Interviewer: How does the starting design, a 66-residue minibinder, sit on its target, an archaeal cytidyltransferase-like domain-containing protein?

The target is: MKDNTKSKDQDKEFRTVGVIGRFKPLHTGGALMLETICEKAEHVIIGIGSCNKYNLRNPFTARESREMIDIYLSPKHSHYSFLYIPDFAHNPKYKNGQRWVSEVLKKYGSLDAFISGDEYVRKLLKEHYKVISPGDLIPREKWLMLRGTMVRVEIAKGGNDWKLYVPKAVSVYLEKNNLVYRFRQEFGLETLSMLETCDDYYLPEGSEKEKLHTQEV

The binder starts as: NKEELREYIRKVVELKEELREARAEFRERSHGMSAEAQAEFQKAFSQLEKALSQVLRRLLEAARQQ

The predicted pose of the binder on its target:
């Protein structure tokens, strides 16, 4: 008989942690981060950022992001919850980020830590929460240099190579719901244009770019 | 030159994003219009989107030939 209660008798490192991302789509880097947090915390509050946006940088809805995460996590984990955080930067009054901070504090409440690798998020939240980088929680040999934009560019190119960068369940979800087709029709050309105009954009090339773990929000 | 083409590419992408925002606002504000009038505006928006896409394709082709 496998005794899972003995492996759970040790206190988890955290009681309640917050994390935020767009997860558009949930890629293998984001999936690894969320799995690691679920293993280390008794409860994980997963914020879906930019929930009020549907545009080039947000080509999947917040509900679609939540569904991808739930499909990935729910076979193994049940101690997470979701919330939605709007983007306020379109209003010049809120460009300093303080309205966003107010929303985060209201919705997340009390946390042992907030997990973010995004320097702007860390700057805004560090006086309110203990902010921990995903890189400090994930062993260095497991780090992935993957961003949502990289995955979206692979989808826009056509073919099936993008499936290398998302969990299998996520790829099934995206195809079953015709979201790959929708994305290519609505955003494909603009997404491909980033290959011509984004000077510092690169896809992972195996292990050559494994120096940093990045989970862009 | 290639950098000038890149600037035009950025401008057209921005225009397509602005069009997307305009279409979304129209859907929110058109509740008082007939279904027929809404469809006519939807068709006009789609025609503009296609024209911008054609411009973007030509700019990308030109940039690759640099």
């Amino acid at each position: 008989m496998k005794d899972n209660t003995k492996s759970k008798d040790q206190d988890k490192e955290f009681r309640t942690v917050g994390v935020i991302g767009r997860f558009k789509p949930l890629h293998t880097g984001g999936a690894l981060m969320l799995e690691t947090i679920c293993e280390k915390a008794e409860h994980v509050i997963i914020g879906i950022g930019s929930c009020n946006k549907y545009n080039l940088r947000n080509p999947f809805t917040a509900r679609e992001s939540r569904e991808m995460i739930d499909i990935y996590l729910s076979p193994k984990h049940s101690h997470y919850s979701f919330l939605y955080i709007p983007d306020f930067a379109h209003n010049p009054k809120y460009k300093n980020g303080q309205r966003w901070v107010s929303e985060v504090l209201k919705k997340y409440g009390s946390l042992d830590a907030f997990i973010s690798g995004d320097e702007y998020v860390r700057k805004l939240l560090k006086e309110h929460y203990k902010v921990i980088s995903p890189g400090d929680l994930i062993p260095r040999e497991k780090w992935l240099m993957l961003r949502g934009t990289m995955v979206r560019v692979e989808i826009a190119k056509g073919g099936n190579d993008w499936k290398l960068y998302v969990p299998k369940a996520v790829s099934v979800y995206l195809e079953k719901n015709n979201l790959v087709y929708r994305f290519r029709q609505e955003f494909g050309l603009e997404t491909l244009s980033m290959l011509e105009t984004c000077d510092d954009y690169y896809l992972p090339e195996g292990s050559e770019k494994e120096k940093l773990h990045t989970q862009e929000v | 030159n290639k950098e000038e083409l890149r600037e035009y590419i950025r401008k057209v992408v921005e225009l397509k994003e602005e069009l997307r925002e305009a279409r979304a606002e129209f859907r929110e504000r058109s509740h008082g219009m007939s279904a027929e009038a809404q469809a006519e505006f939807q068709k006009a928006f789609s025609q503009l989107e296609k024209a911008l896409s054609q411009v973007l394709r030509r700019l990308l082709e030109a940039a690759r030939q640099q």

Designer: All structures and outcomes here are computed, not measured. Binder helix 1 lies along the target's helical stretch from Glu186 to Thr197 and reaches a target loop at Asn55 and Leu56. Helix 2 adds contacts around target Leu189 and Ser193.

Interviewer: What does R6K do, in binder helix 1?

Designer: It is predicted to boost binding, and it is kept. Arg6 touches target Glu196 and Thr197 and pairs with Asp199, whereas Lys6 retains only Thr197. Binder Val13 gains contact with target Met194, but the contacts don't clearly explain the improvement.

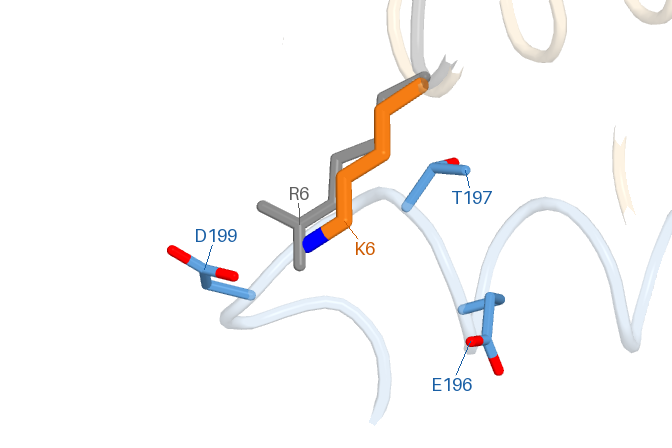
R6K near target Glu196, Thr197 and Asp199, with the old side chain gray, the new one orange and the target blue. Throughout, dashed lines are the polar contacts of just the one model drawn; the discussion ignores those that don't recur across predictions.

Interviewer: And E17S, further along that helix?

Designer: The modelled interaction gets much weaker, so Glu17 stays. It rests against target Asn55 and Leu56 and hydrogen-bonds to the latter's backbone. Serine makes no lasting contact here, probably loosening the hold on the loop.

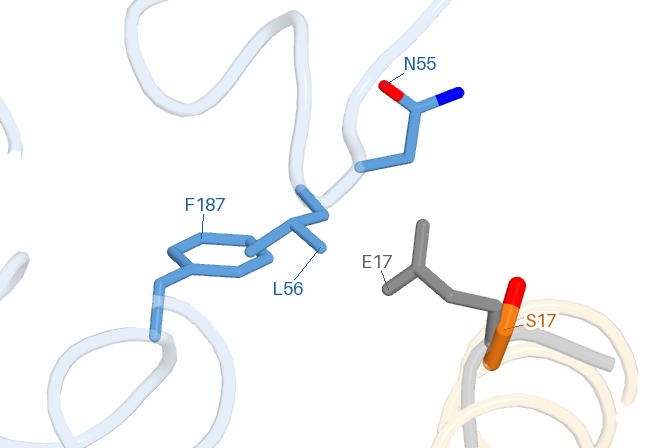
E17S beside target Asn55, Leu56 and Phe187.

Interviewer: What about R20K and E21Q, with R58A in helix 2?

Designer: That mutant is far less likely to bind, by the model, and is dropped. Lys20 loses arginine's contact with target Asn55, and its salt bridge moves from target Glu186 to Glu190, which also ends up near the like-charged binder Glu17. Positions 21 and 58 have no stable contacts either way, but no single swap can be blamed.

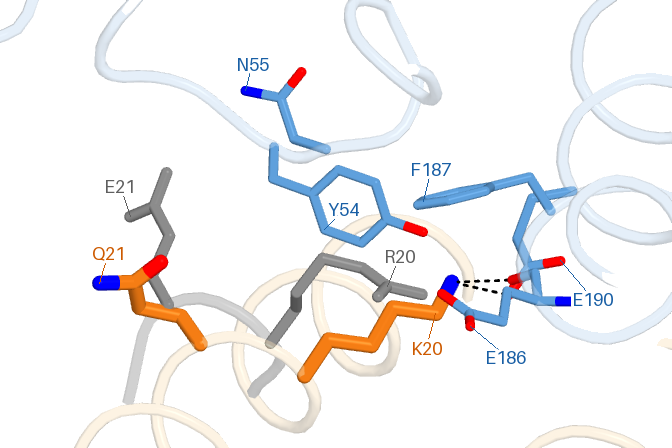
R20K and E21Q near target Asn55, Glu186 and Glu190.

Interviewer: Suppose E17S comes with A24W, also in helix 1?

Designer: The pair is predicted to stabilize the complex, and joins Lys6 in the best design so far. Trp24 lies against target Tyr54, which alanine doesn't reach, and Ser17 now hydrogen-bonds to the backbone of target Leu56. Since E17S alone fares badly, the large aromatic ring appears responsible, perhaps by anchoring the loop.

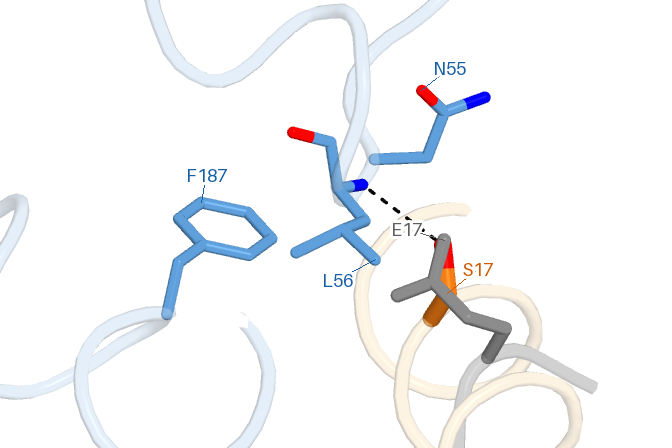
E17S with target Asn55, Leu56 and Phe187.

Interviewer: How do V13I and S17A fare on that design?

Designer: They are expected to hurt badly, and neither is kept. Val13 fits against target Glu190 and Met194, while Ser17 bonds to the loop. Isoleucine adds bulk and alanine lacks a hydroxyl, but the mutant can't be placed reliably on the target, so the cause is uncertain.

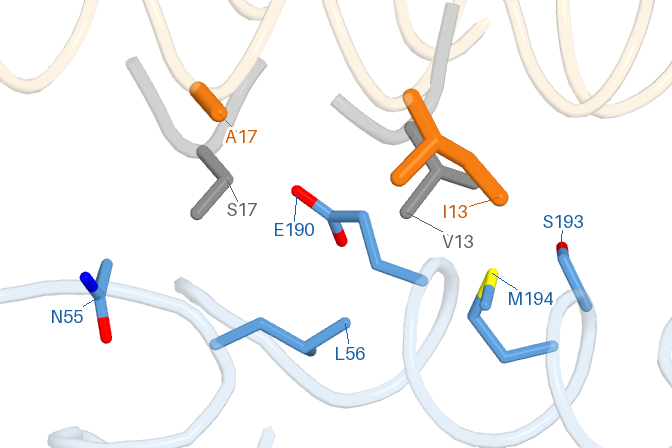
V13I and S17A near target Leu56, Glu190 and Met194.

Interviewer: And L15M, R20K and E21Q together in helix 1?

Designer: The modelled interaction gets stronger, and all three carry forward. Lys20 keeps the salt bridge to target Glu186 and adds contact with Asn55. Gln21 gives up glutamate's salt bridge to target Lys53 but gains a hydrogen bond to the Asn52 backbone, plausibly because its amide can donate one. Position 15 stays off the interface. The same swaps at 20 and 21 appear in a discarded mutant, so context seems to matter, perhaps Ser17 and Trp24.

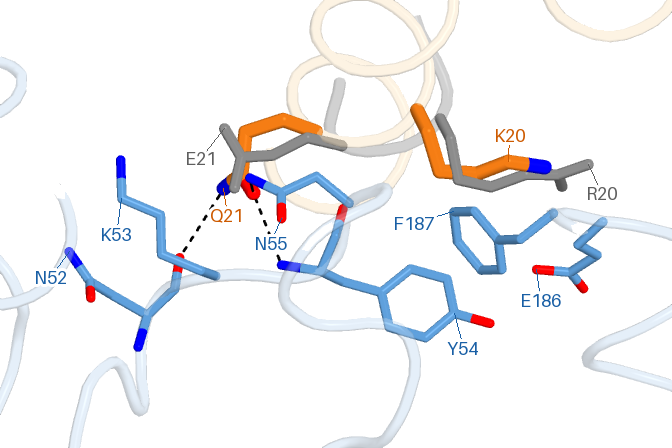
E21Q and R20K among target Asn52, Lys53, Tyr54, Asn55 and Glu186.

Interviewer: What happens with K16F and W24I?

Designer: They are predicted to diminish binding sharply, and are discarded. Phenylalanine can't replace Lys16's salt bridge to target Glu190, and isoleucine lacks the broad ring that Trp24 sets against target Asn52 and Tyr54. Either loss could matter, and there is no trustworthy bound structure to inspect.

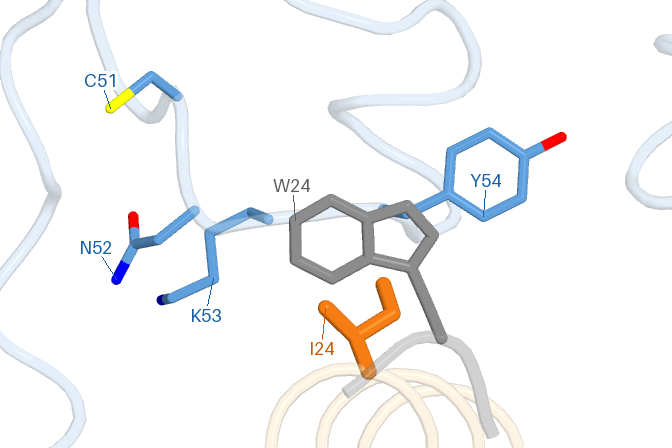
W24I beside target Asn52, Lys53 and Tyr54.

Interviewer: What about K16Y, with L56T in helix 2?

Designer: Predicted binding is about unchanged, so the best design so far stands. Tyr16 loses the salt bridge but lies against target Glu186, Phe187 and Glu190, bonding to the Glu186 backbone. The smaller binder Thr56 keeps target Leu189 but loses Glu190 and Ser193. Gains and losses may cancel.

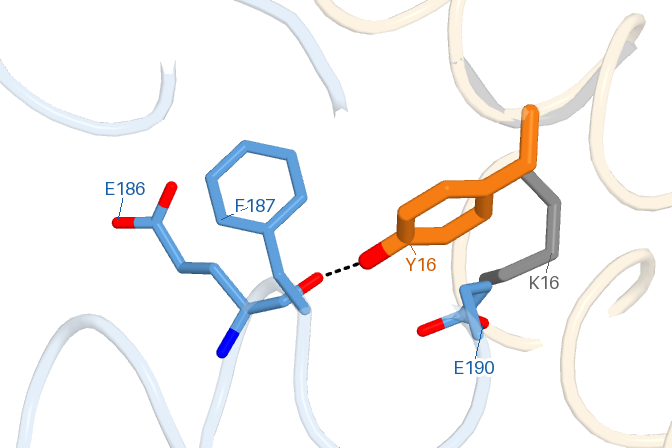
K16Y with target Glu186, Phe187 and Glu190.

Interviewer: And I9F with R10Q, early in helix 1?

Designer: By the model, this mutant is much less likely to bind, so it is set aside. Phe9 touches target Thr197, as isoleucine does. Gln10 only grazes that region, losing Arg10's hydrogen bond to the Thr197 backbone. That loss is a plausible cause, though phenylalanine's bulk may contribute.

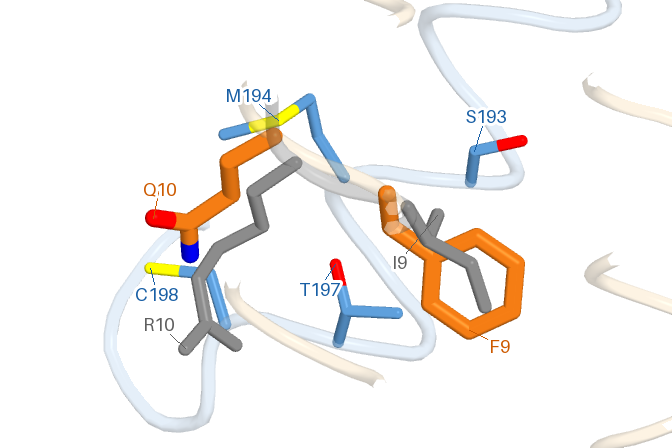
R10Q and I9F near target Met194, Thr197 and Cys198.

Interviewer: How about V13L and K16R?

Designer: They are predicted to destabilize the complex and aren't kept. Both preserve the old contacts, while Leu13 adds target Ser193 and Arg16 bonds to the backbone of target Glu186. The contacts don't account for the decline.

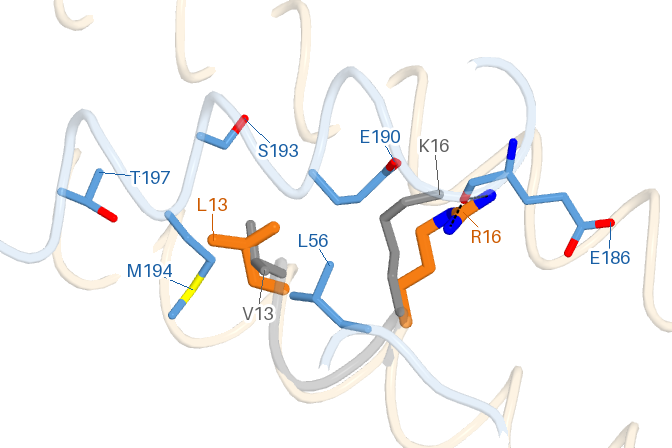
V13L and K16R beside target Glu186, Glu190, Ser193 and Met194.

Interviewer: What of K20I, with R64E in helix 2?

Designer: The modelled interaction weakens, so both are dropped. Ile20 still touches target Tyr54 and Phe187, but loses Asn55 and the salt bridge to Glu186. Glu64 loses arginine's pairing with target Glu196. Removing positive charges probably suits this acidic surface poorly, though the two effects can't be separated.

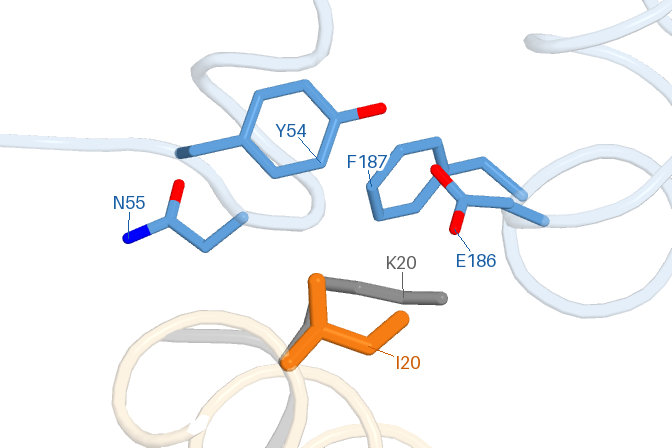
K20I among target Tyr54, Asn55, Glu186 and Phe187.

Interviewer: And I9R alone?

Designer: It is expected to hurt, and Ile9 stays. Arginine keeps target Thr197 and adds a salt bridge to Glu196, but binder Arg57 and Leu60 lose contact with target Leu189 and Ser193, respectively. The long side chain may disturb how helix 2 sits.

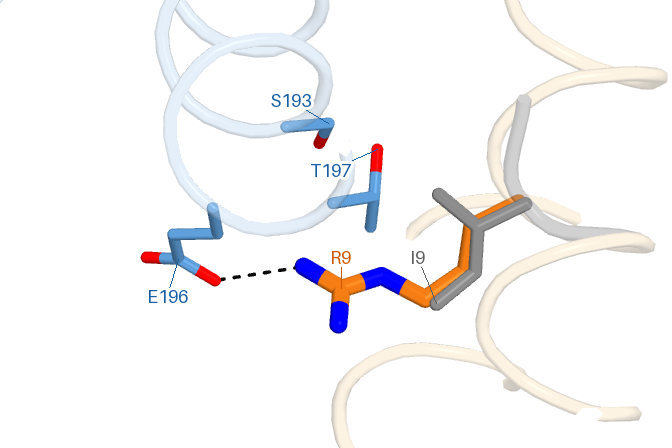
I9R near target Ser193, Glu196 and Thr197.

Interviewer: What if K20R and Q21E restore the starting residues there?

Designer: That is predicted to diminish binding, so Lys20 and Gln21 remain. Arg20 loses target Asn55, and Glu21 regains the salt bridge to target Lys53 but loses the bond to the Asn52 backbone. Binder Met15 is unchanged, so this isolates a benefit from the lysine and glutamine as a pair.

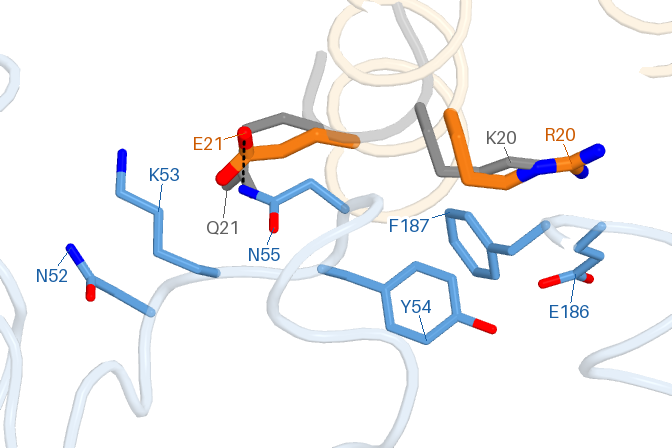
Q21E and K20R with target Asn52, Lys53, Asn55 and Glu186.

Interviewer: How does K16R do with R57D, in helix 2?

Designer: The model makes that mutant less likely to bind, and it is left behind. Arg16 again keeps target Glu190 and bonds to the Glu186 backbone. Asp57 only brushes target Leu189, where Arg57 rests, and brings negative charge toward an acidic surface. Either swap could be responsible.

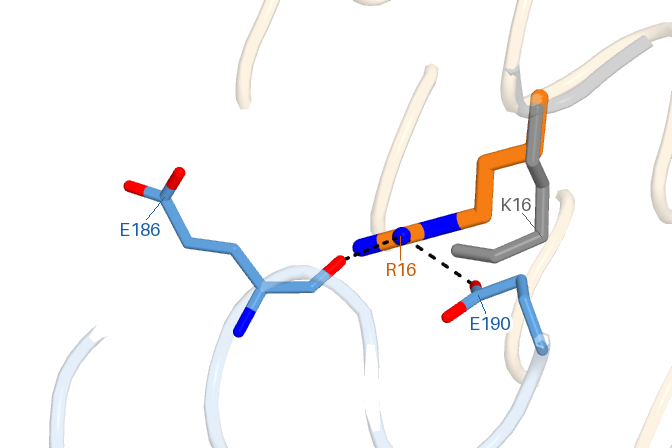
K16R beside target Glu186 and Glu190.

Interviewer: And the binder's L56Y?

Designer: It is predicted to destabilize the complex, so leucine stays. Tyrosine retains contact with target Leu189, Glu190 and Ser193 and adds hydrogen bonds to them. However, binder Arg57 and Leu60 lose their packing, suggesting that the ring displaces its neighbors.

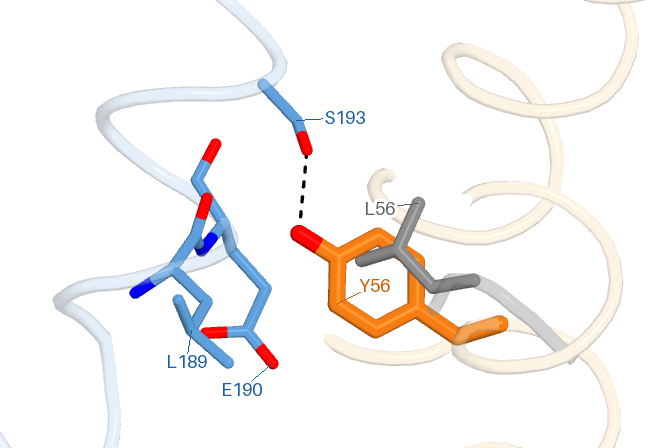
L56Y against target Leu189, Glu190 and Ser193.

Interviewer: Which design comes out best overall?

Designer: The one carrying R6K, L15M, E17S, R20K, E21Q and A24W. By the model, it is far more likely to bind than the start, and its interface is predicted with confidence.

Its sequence is: NKEELKEYIRKVVEMKSELKQARWEFRERSHGMSAEAQAEFQKAFSQLEKALSQVLRRLLEAARQQ

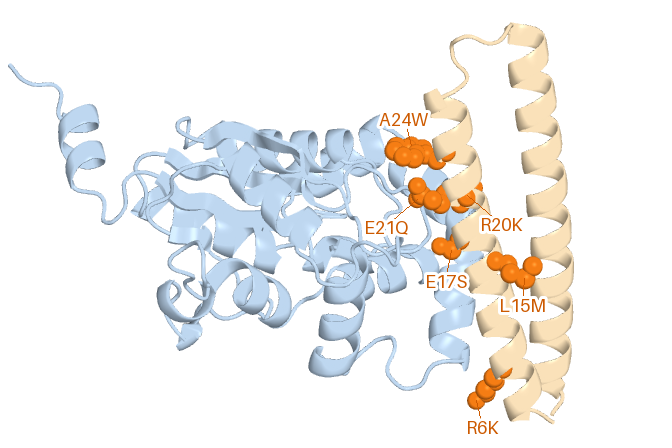
The final complex, with the target pale blue, the binder pale orange and side chains that differ from the start as orange spheres.

Interviewer: So what does this target want from a binder?

Designer: The predictions favor a hold on both its loop and its acidic helical stretch. At the loop, that means a large aromatic at binder position 24, with hydrogen bonds from Ser17 and Gln21. Along the helical stretch, binder Lys16, Lys20 and Arg64 pair with target Glu190, Glu186 and Glu196, respectively, although Tyr16 is tolerated alongside Thr56. Near target Thr197, lysine is favored at binder position 6, and Arg10 bonds to the backbone. Binder Ile9, Val13, Leu56 and Leu60 supply compact hydrophobic packing.

The predictions disfavor shortening Glu17 without Trp24, and mutants that enlarge positions 9, 13 or 56 or strip positive charge from 10, 20, 57 or 64, though most of those swaps come in combinations. An extra salt bridge or hydrogen bond is not expected to help when neighboring packing is lost with it.